# Shaping a minibinder for actin maturation protease

The target is actin maturation protease from Cucujiformia, a group of beetles, and the sequence used here may be a single domain of the protein. The binding site combines a helical patch, which exposes leucine and phenylalanine side chains, with polar loops rich in lysine and asparagine.

Target sequence: MNFTWAEKYPEVHKMCTLFTLTELSNPLKYSYKSLPAFLQDGPQCGLVALAIYSGNPSTASVQSLLQTAKNEGFTNNGEMFSVQNMATLAQLSLKSTCVQVYSGLLNTKEIKELLLNGANLLVPYDTDKNNSPGLLNGHKAHWAIISGAVETESDFYIIARHGKAVNVAIWKLSDLSQSNAQLNEVGTYQKQPNINFKLPQGGIQGDMGLKL

Starting minibinder, 64 residues: GSYPKKEFDDEEKKIIEDAEKFRKEKGLTPIEFLKWLYKNEDDEDEQNKIRETYIDYLLNLQSQ

Computed backbone of the complex, before any changes:
């Protein structure tokens, strides 16, 4: 198994090879843009995902995003529980970037076409084992930035980064979509009594993400 | 491909030592064990460090 299509993307090729991801050996179509890794420090997953998208993430750039989000009243500690607030933050911070909020299910022909054409999506989801998409009713909300997609005969996969790992994540779009569709509550951060989290007036987010 | 070998600090060496003991006791291959770590239900931050360290360990072995 040599994954020839991924050889020019060492971070993708290594994951395919090491995990022997035979399902990705012969893609019908793919798109990928490399983004830098950056590990979050504290409850800053949304800010880190946005900083990764910007292409030069650093402690300073995350702190700048944090300050902007605090000034706008979106967060106290870096937590982001609103796709609309994240879109506003991205608009304020990513000069000349057209930010679009998407509603509905991620696992659609429209989203697959956007990703195969090189679009980046910033997506909230519930994290599970290895920070992969889970179904925890929104209680472990996390953010990932999608910068690649692989269509195979059997399924559609996305390639993403997030602030909890330095290696790229490769997930089925269907799994991410199911996780994204069930963010009905904000629970996990409320169980940390030493942290005063800011909850936006819009409350719990639904089936949404933003195109960047 | 060929990757530069990573040098591990003392914490990472302990992680690898413990992981290899557990893997061998369970009779798992290195790849089977990495996949098992992927599905573990433990604390995310600690599990992330274990997974990332073990990936680097396997990459070092492949470059030999």
């Amino acid at each position: 198994m040599n994954f020839t299509w991924a050889e020019k993307y060492p971070e993708v090729h290594k994951m395919c090879t090491l995990f022997t991801l035979t399902e990705l050996s012969n893609p019908l179509k793919y798109s990928y843009k490399s983004l830098p890794a950056f590990l979050q420090d504290g409850p800053q997953c949304g800010l880190v995902a946005l900083a990764i998208y910007s292409g030069n993430p650093s402690t300073a750039s995350v702190q700048s995003l944090l300050q902007t989000a605090k000034n706008e009243g979106f967060t106290n500690n870096g937590e982001m529980f609103s796709v609309q607030n994240m879109a506003t933050l991205a608009q304020l911070s990513l000069k000349s970037t057209c930010v679009q909020v998407y509603s509905g299910l991620l696992n659609t022909k429209e989203i697959k076409e956007l990703l195969l054409n090189g679009a980046n999506l910033l997506v909230p989801y519930d994290t599970d084992k290895n920070n992969s998409p889970g179904l925890l009713n929104g209680h472990k909300a996390h953010w990932a930035i999608i910068s690649g997609a692989v269509e195979t005969e059997s399924d559609f996969y996305i390639i993403a980064r997030h602030g909890k790992a330095v290696n790229v994540a490769i997930w089925k779009l269907s799994d991410l979509s199911q996780s994204n569709a069930q963010l009905n509550e904000v629970g996990t951060y409320q169980k940390q009594p030493n942290i005063n989290f800011k909850l936006p007036q819009g409350g719990i987010q639904g089936d949404m993400g933003l195109k960047l | 491909g060929s990757y530069p070998k990573k040098e591990f600090d003392d914490e990472e060496k302990k992680i690898i030592e413990d992981a290899e003991k557990f893997r061998k006791e369970k009779g798992l291959t290195p790849i089977e064990f990495l996949k098992w770590l992927y599905k573990n239900e433990d604390d995310e931050d600690e599990q992330n460090k274990i997974r990332e360290t073990y990936i680097d360990y396997l990459l070092n072995l492949q470059s030999q």

Every binding outcome here comes from a computed assessment of a predicted structure, not from a measurement.

In the starting model, binder helices 2 and 3 cover target L18 and F19, while binder N48, R51 and E52 reach the loops around target N130 and K164. Each mutant is made from the best design so far and compared with it. Residues belong to the binder unless marked as the target's.

## The hydrophobic patch and its surroundings

Does L34A weaken the interaction between the binder and the target?

Result: Yes, the predicted interaction weakens. L34, in helix 2, rests against target L18 and F19, and with alanine there the binder can no longer be placed reliably. The short methyl group probably leaves a gap over this nonpolar patch. The starting design stays.

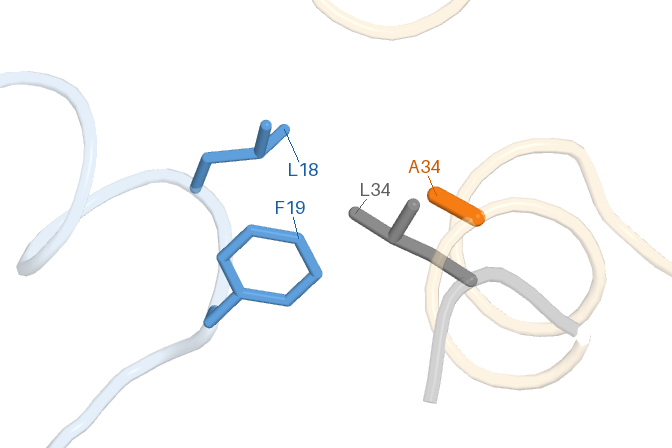
L34A beside target L18 and F19, with the old side chain in gray, the new one in orange and target residues in blue. Only one of the repeated predictions is pictured each time, with dashes for its possible hydrogen bonds; some don't hold up in repeat predictions, and the text doesn't count them.

Is there any binding benefit from P4K+K5P+I31L+D56S?

Result: Yes, a predicted benefit. In helix 3, D56 has no lasting partner, whereas S56 hydrogen-bonds to target N167. Loop positions 4 and 5 make no stable contact before or after, and position 31 in helix 2 still only grazes target L18.

Elsewhere, L59 gains packing against target M15 and N167, and Q62 against target L18. D45 loses its salt bridge to target K164, and E52 its hydrogen bond to target N167. A small hydroxyl plausibly suits that asparagine, but no substitution can be credited alone. All four carry forward.

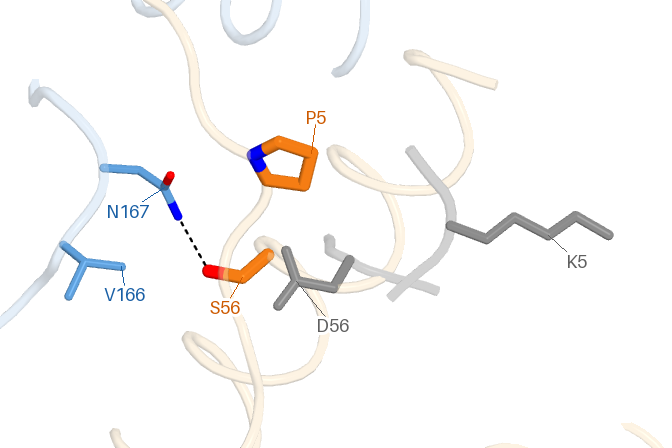
D56S and K5P, shown with target V166 and N167.

What is the impact of Q47H on binding strength?

Result: Predicted binding strength increases greatly. Neither glutamine nor histidine at this helix 3 position holds a steady contact with the target, so the contacts do not explain the gain. This mutant becomes the best design so far.

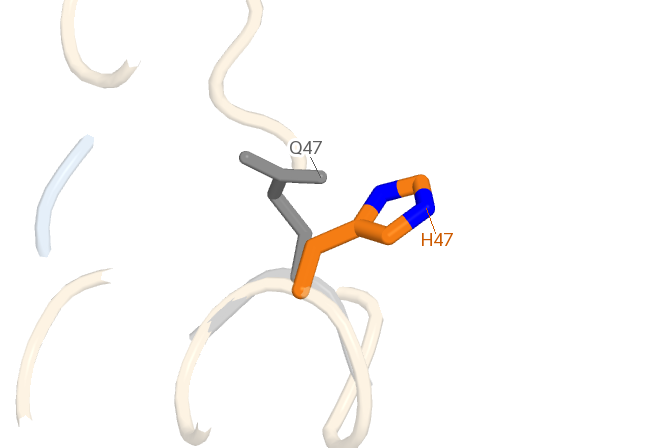
Q47H, with no target residue near enough to be drawn.

Relative to the best design so far, would L31I+Q64E be expected to raise or lower binding?

Result: Raise it, the prediction suggests. Position 31 returns to isoleucine and now packs against target F19, where leucine only brushed target L18. Position 64, at the chain's end, has no stable partner in either form. Q62 gains packing and a backbone hydrogen bond at target K14, while S63 loses its hydrogen bond to that lysine. Better coverage of the aromatic ring may help, though the substitutions are not tested separately. Both are kept.

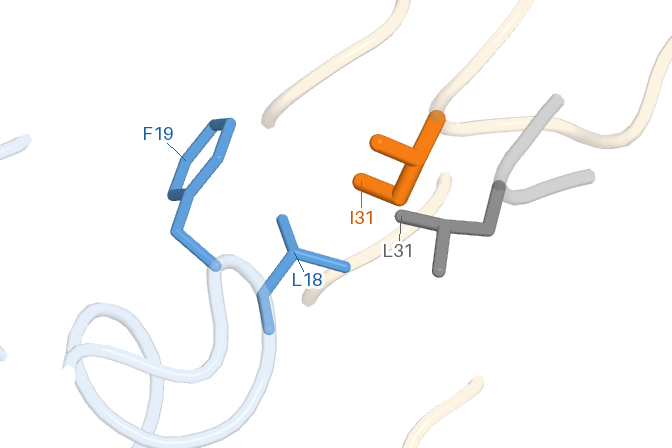
L31I next to target L18 and F19.

## Helix 3 and the flanking loops

Would the H47D+R51V+E52L+L59Y mutant be a stronger or a weaker candidate for binding?

Result: Much weaker, according to the prediction, and it is set aside. All four positions lie in helix 3. Beforehand, H47 skims target K129, R51 and E52 hydrogen-bond to target N130 and N131 respectively, and L59 nestles among target K14, M15, L18 and N167. The mutant has no dependable bound arrangement. Valine and leucine side chains cannot form hydrogen bonds, and tyrosine may crowd its neighbours, but the effects cannot be separated.

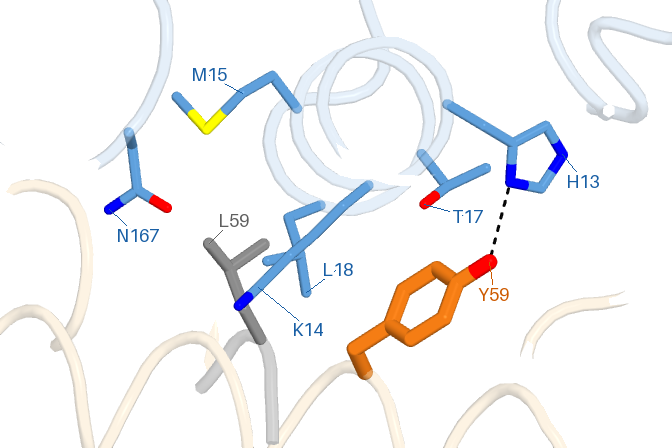
L59Y among target H13, K14, M15, T17, L18 and N167.

Does R51Q+E52Q weaken the interaction?

Result: No, the predicted interaction is essentially unaffected. Q51 keeps the hydrogen bond to target N130 but not arginine's packing there. Q52 still lies against target A165 but loses the bond to target N131. Q62 also shifts from target K14 to target L18. The charged pair seems replaceable by neutral, polar amides, though with no gain the mutant is not adopted.

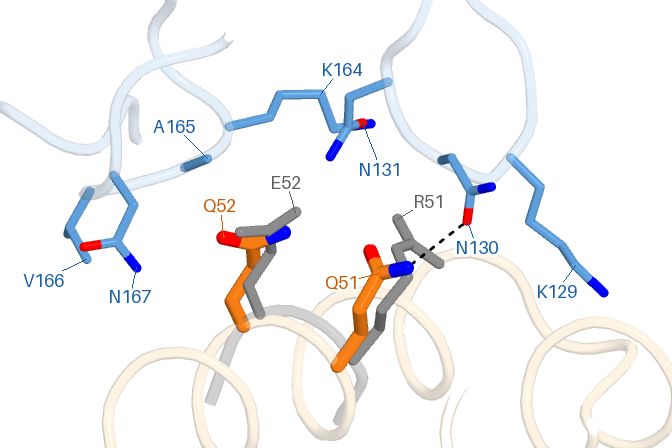
R51Q+E52Q with the target loops containing N130, N131 and A165.

Does Q62F bring any binding benefit?

Result: None. It is a large predicted liability, and Q62 stays. In the binder's tail, glutamine leans on target K14 and hydrogen-bonds to its backbone, whereas phenylalanine settles on target L18. The backbone of L59 also loses its bond to target K14, although E41 gains packing on target K129. The ring may disturb how the tail sits. Losing the glutamine's contacts is an incomplete explanation, since R51Q+E52Q loses them without evident cost.

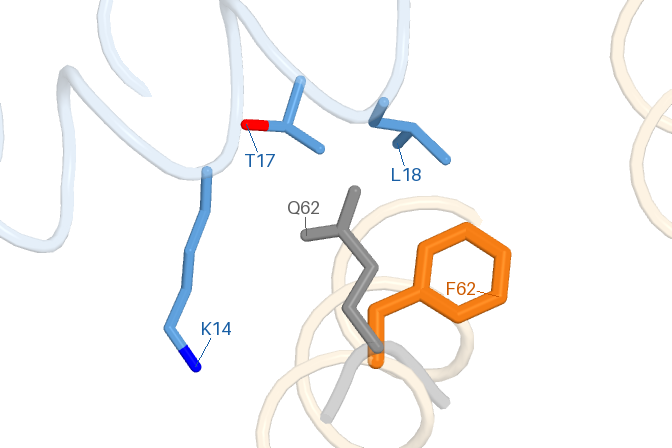
Q62F near target K14, T17 and L18.

How does D42I affect binding strength?

Result: Predicted binding strength is about the same. D42, in the loop between helices 2 and 3, has only a glancing contact with target K129, and isoleucine has no steady one. Q62 picks up packing against target T17. The charge at position 42 apparently contributes little, and the substitution is not carried forward.

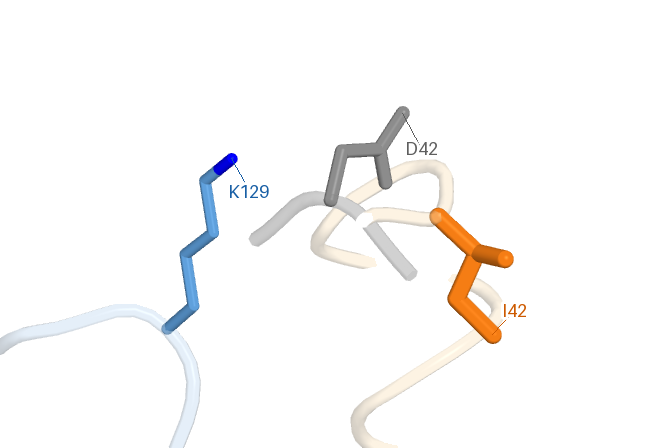
D42I with target K129.

Would Y3I+L34W+R51H+E52H be expected to raise or lower binding?

Result: Lower it sharply, by prediction, so the best design so far stands. Before the change, loop residue Y3 lies on target P10, E11 and K14, L34 meets target F19, and R51 and E52 bond to target N130 and N131. Afterwards, no convincing placement emerges. Tryptophan may be too bulky, the histidines may not reach their partners, and isoleucine lacks tyrosine's broad ring. Any of these could contribute.

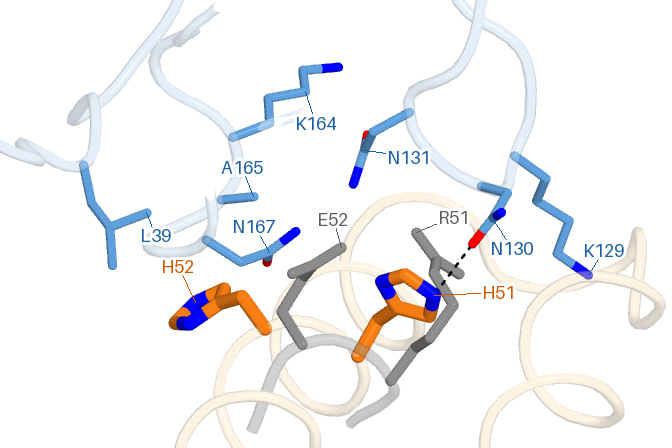
R51H+E52H with target residues including N130, N131, K164 and A165.

Is Y3T+E41D+D43Q+L58I a stronger or a weaker candidate?

Result: Far weaker, the modelling suggests, and it is dropped. The binder's position on the target becomes uncertain. Besides shrinking Y3, the mutant alters two residues in the loop after helix 2: E41, whose backbone bonds to target K129, and D43, which forms a salt bridge with target K140. Neutral glutamine cannot keep that charge pairing. In helix 3, L58I changes the branching of a side chain that rests on target L18. Which change matters most is unresolved.

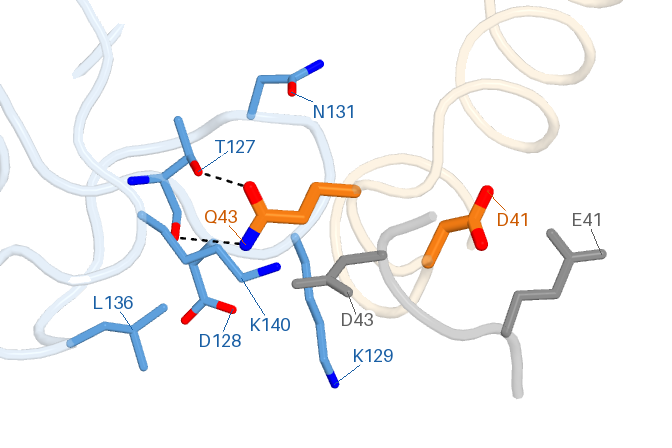
E41D+D43Q with target residues including K129, N131 and K140.

## Facing the target's polar loops

Does N48R weaken the interaction?

Result: Yes, it weakens the modelled interaction. N48, in helix 3, hydrogen-bonds to target N131 and the backbone of target K164, bridging two loops. Arginine instead bonds to the backbone of target D128, packs along target K129 and brings its positive charge close to target K164. D45 regains its salt bridge to that lysine, while Q62 lets go of target K14. The broken link between the loops and the charge repulsion probably outweigh the new contacts. N48 is retained.

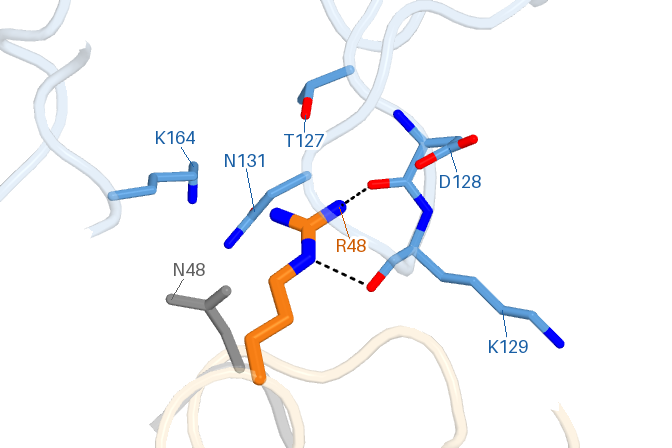
N48R among target T127, D128, K129, N131 and K164.

Is there any binding benefit from N48M?

Result: None. It is predicted to be a serious liability and is not kept. Methionine lies against target K129 but replaces neither of asparagine's hydrogen bonds, and Q62 loses its bond to the backbone of target K14. Nonpolar contact seems a poor exchange at this polar spot.

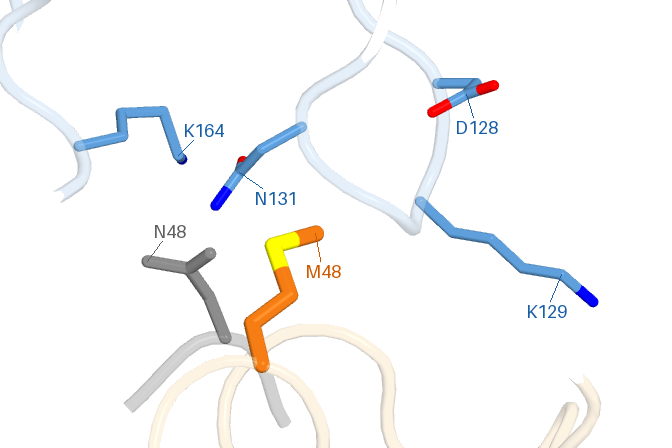
N48M with target D128, K129, N131 and K164.

What does E52Q+Q62D do to binding strength?

Result: Computed binding strength falls steeply, and the pair is discarded. Q52 keeps its packing on target A165 and gives up the bond to target N131, instead touching target L39 and K164 and bonding to the backbones of target K164 and V166. The shorter D62 scarcely reaches target K14.

The interface also rearranges. R51 leaves target N130, I55 moves from target F19 to target V166 and N167, and the backbone of binder K39 bonds to target K129. Because E52Q is tolerated alongside R51Q, suspicion falls on Q62D or on the combination, though neither substitution is tested alone.

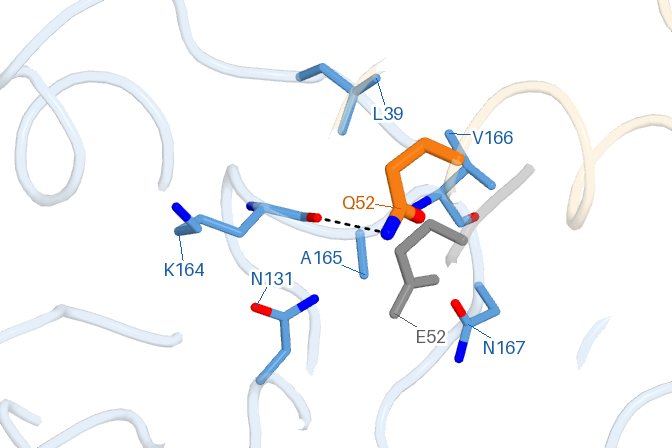
E52Q surrounded by target L39, N131, K164, A165, V166 and N167.

Would N48Q be expected to raise or lower binding?

Result: Lower it substantially, in the prediction. Glutamine has the same amide on a side chain one carbon longer, yet it loses asparagine's hydrogen bonds and only skirts target D128, K129, N130, N131 and K164. A restored salt bridge from D45 to target K164 does not compensate. Together with the arginine and methionine mutants, this suggests that reach matters here as well as polarity. N48 stays.

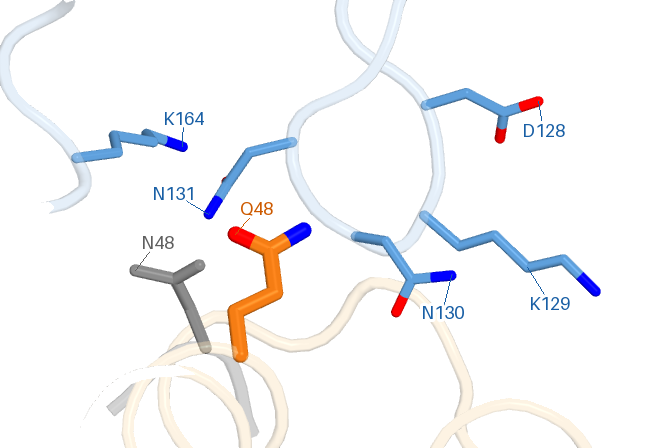
N48Q beside target D128, K129, N130, N131 and K164.

Would Y38D make a stronger or a weaker candidate?

Result: Neither; its predicted binding seems equivalent. Y38, in helix 2, packs against target K129 and N130. Aspartate trades that packing for a hydrogen bond to target N130, while its backbone keeps the bond to target K129. H47 also gains a bond to target N130, and Q62 loses its bond to the backbone of target K14. The new polar contacts may offset the missing ring. Y38 is retained.

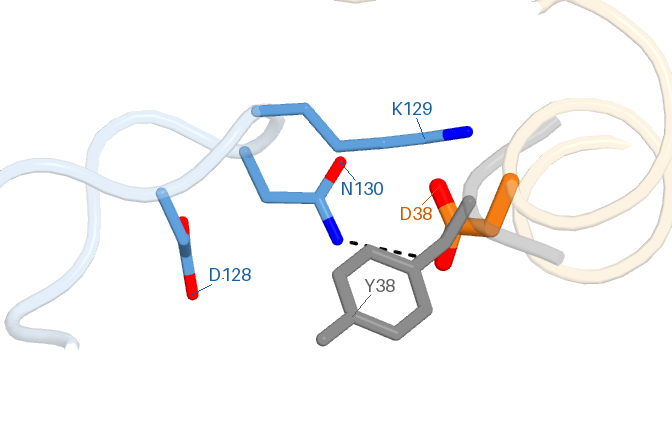
Y38D with target D128, K129 and N130.

## The whole interface

The best design overall carries P4K+K5P+Q47H+D56S+Q64E, with position 31 back at its original isoleucine. Its interface is confidently modelled, and its predicted binding is far better than that of the starting design.

Final sequence: GSYKPKEFDDEEKKIIEDAEKFRKEKGLTPIEFLKWLYKNEDDEDEHNKIRETYISYLLNLQSE

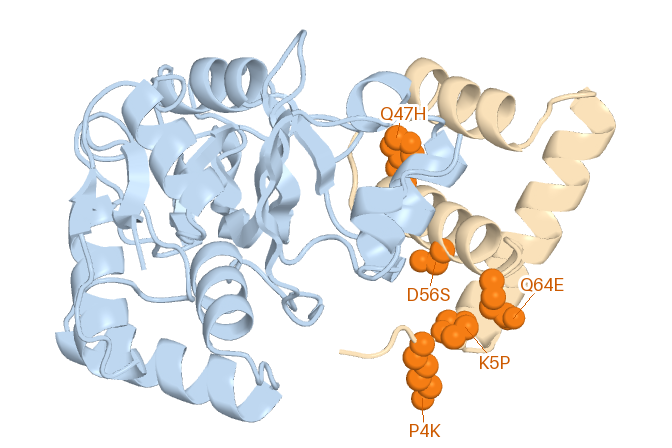
The final complex, with the target in pale blue, the binder in pale orange and side chains that differ from the start as orange spheres.

Over the target's helical patch, the predictions favor aliphatic side chains: I31, L34 and I55 on target F19, and L58 and L59 on target L18. Y3 and Q62 flank the patch at target K14. Alanine at position 34 and phenylalanine at position 62 are each disfavored.

At the target's loops, they favor polar groups of suitable length. The clearest case is asparagine at position 48, where longer replacements fare worse whether charged, nonpolar or amide. The favored design also pairs R51 with target N130, E52 with target N131, S56 with target N167 and D43 with target K140, though their separate contributions are untested. Histidine is strongly favored over glutamine at position 47, for reasons the contacts do not reveal.

Y38D, D42I and R51Q+E52Q show where the predictions allow variation. They argue against combined changes that remove polar partners from the loops while also reshaping the side chains over the helical patch.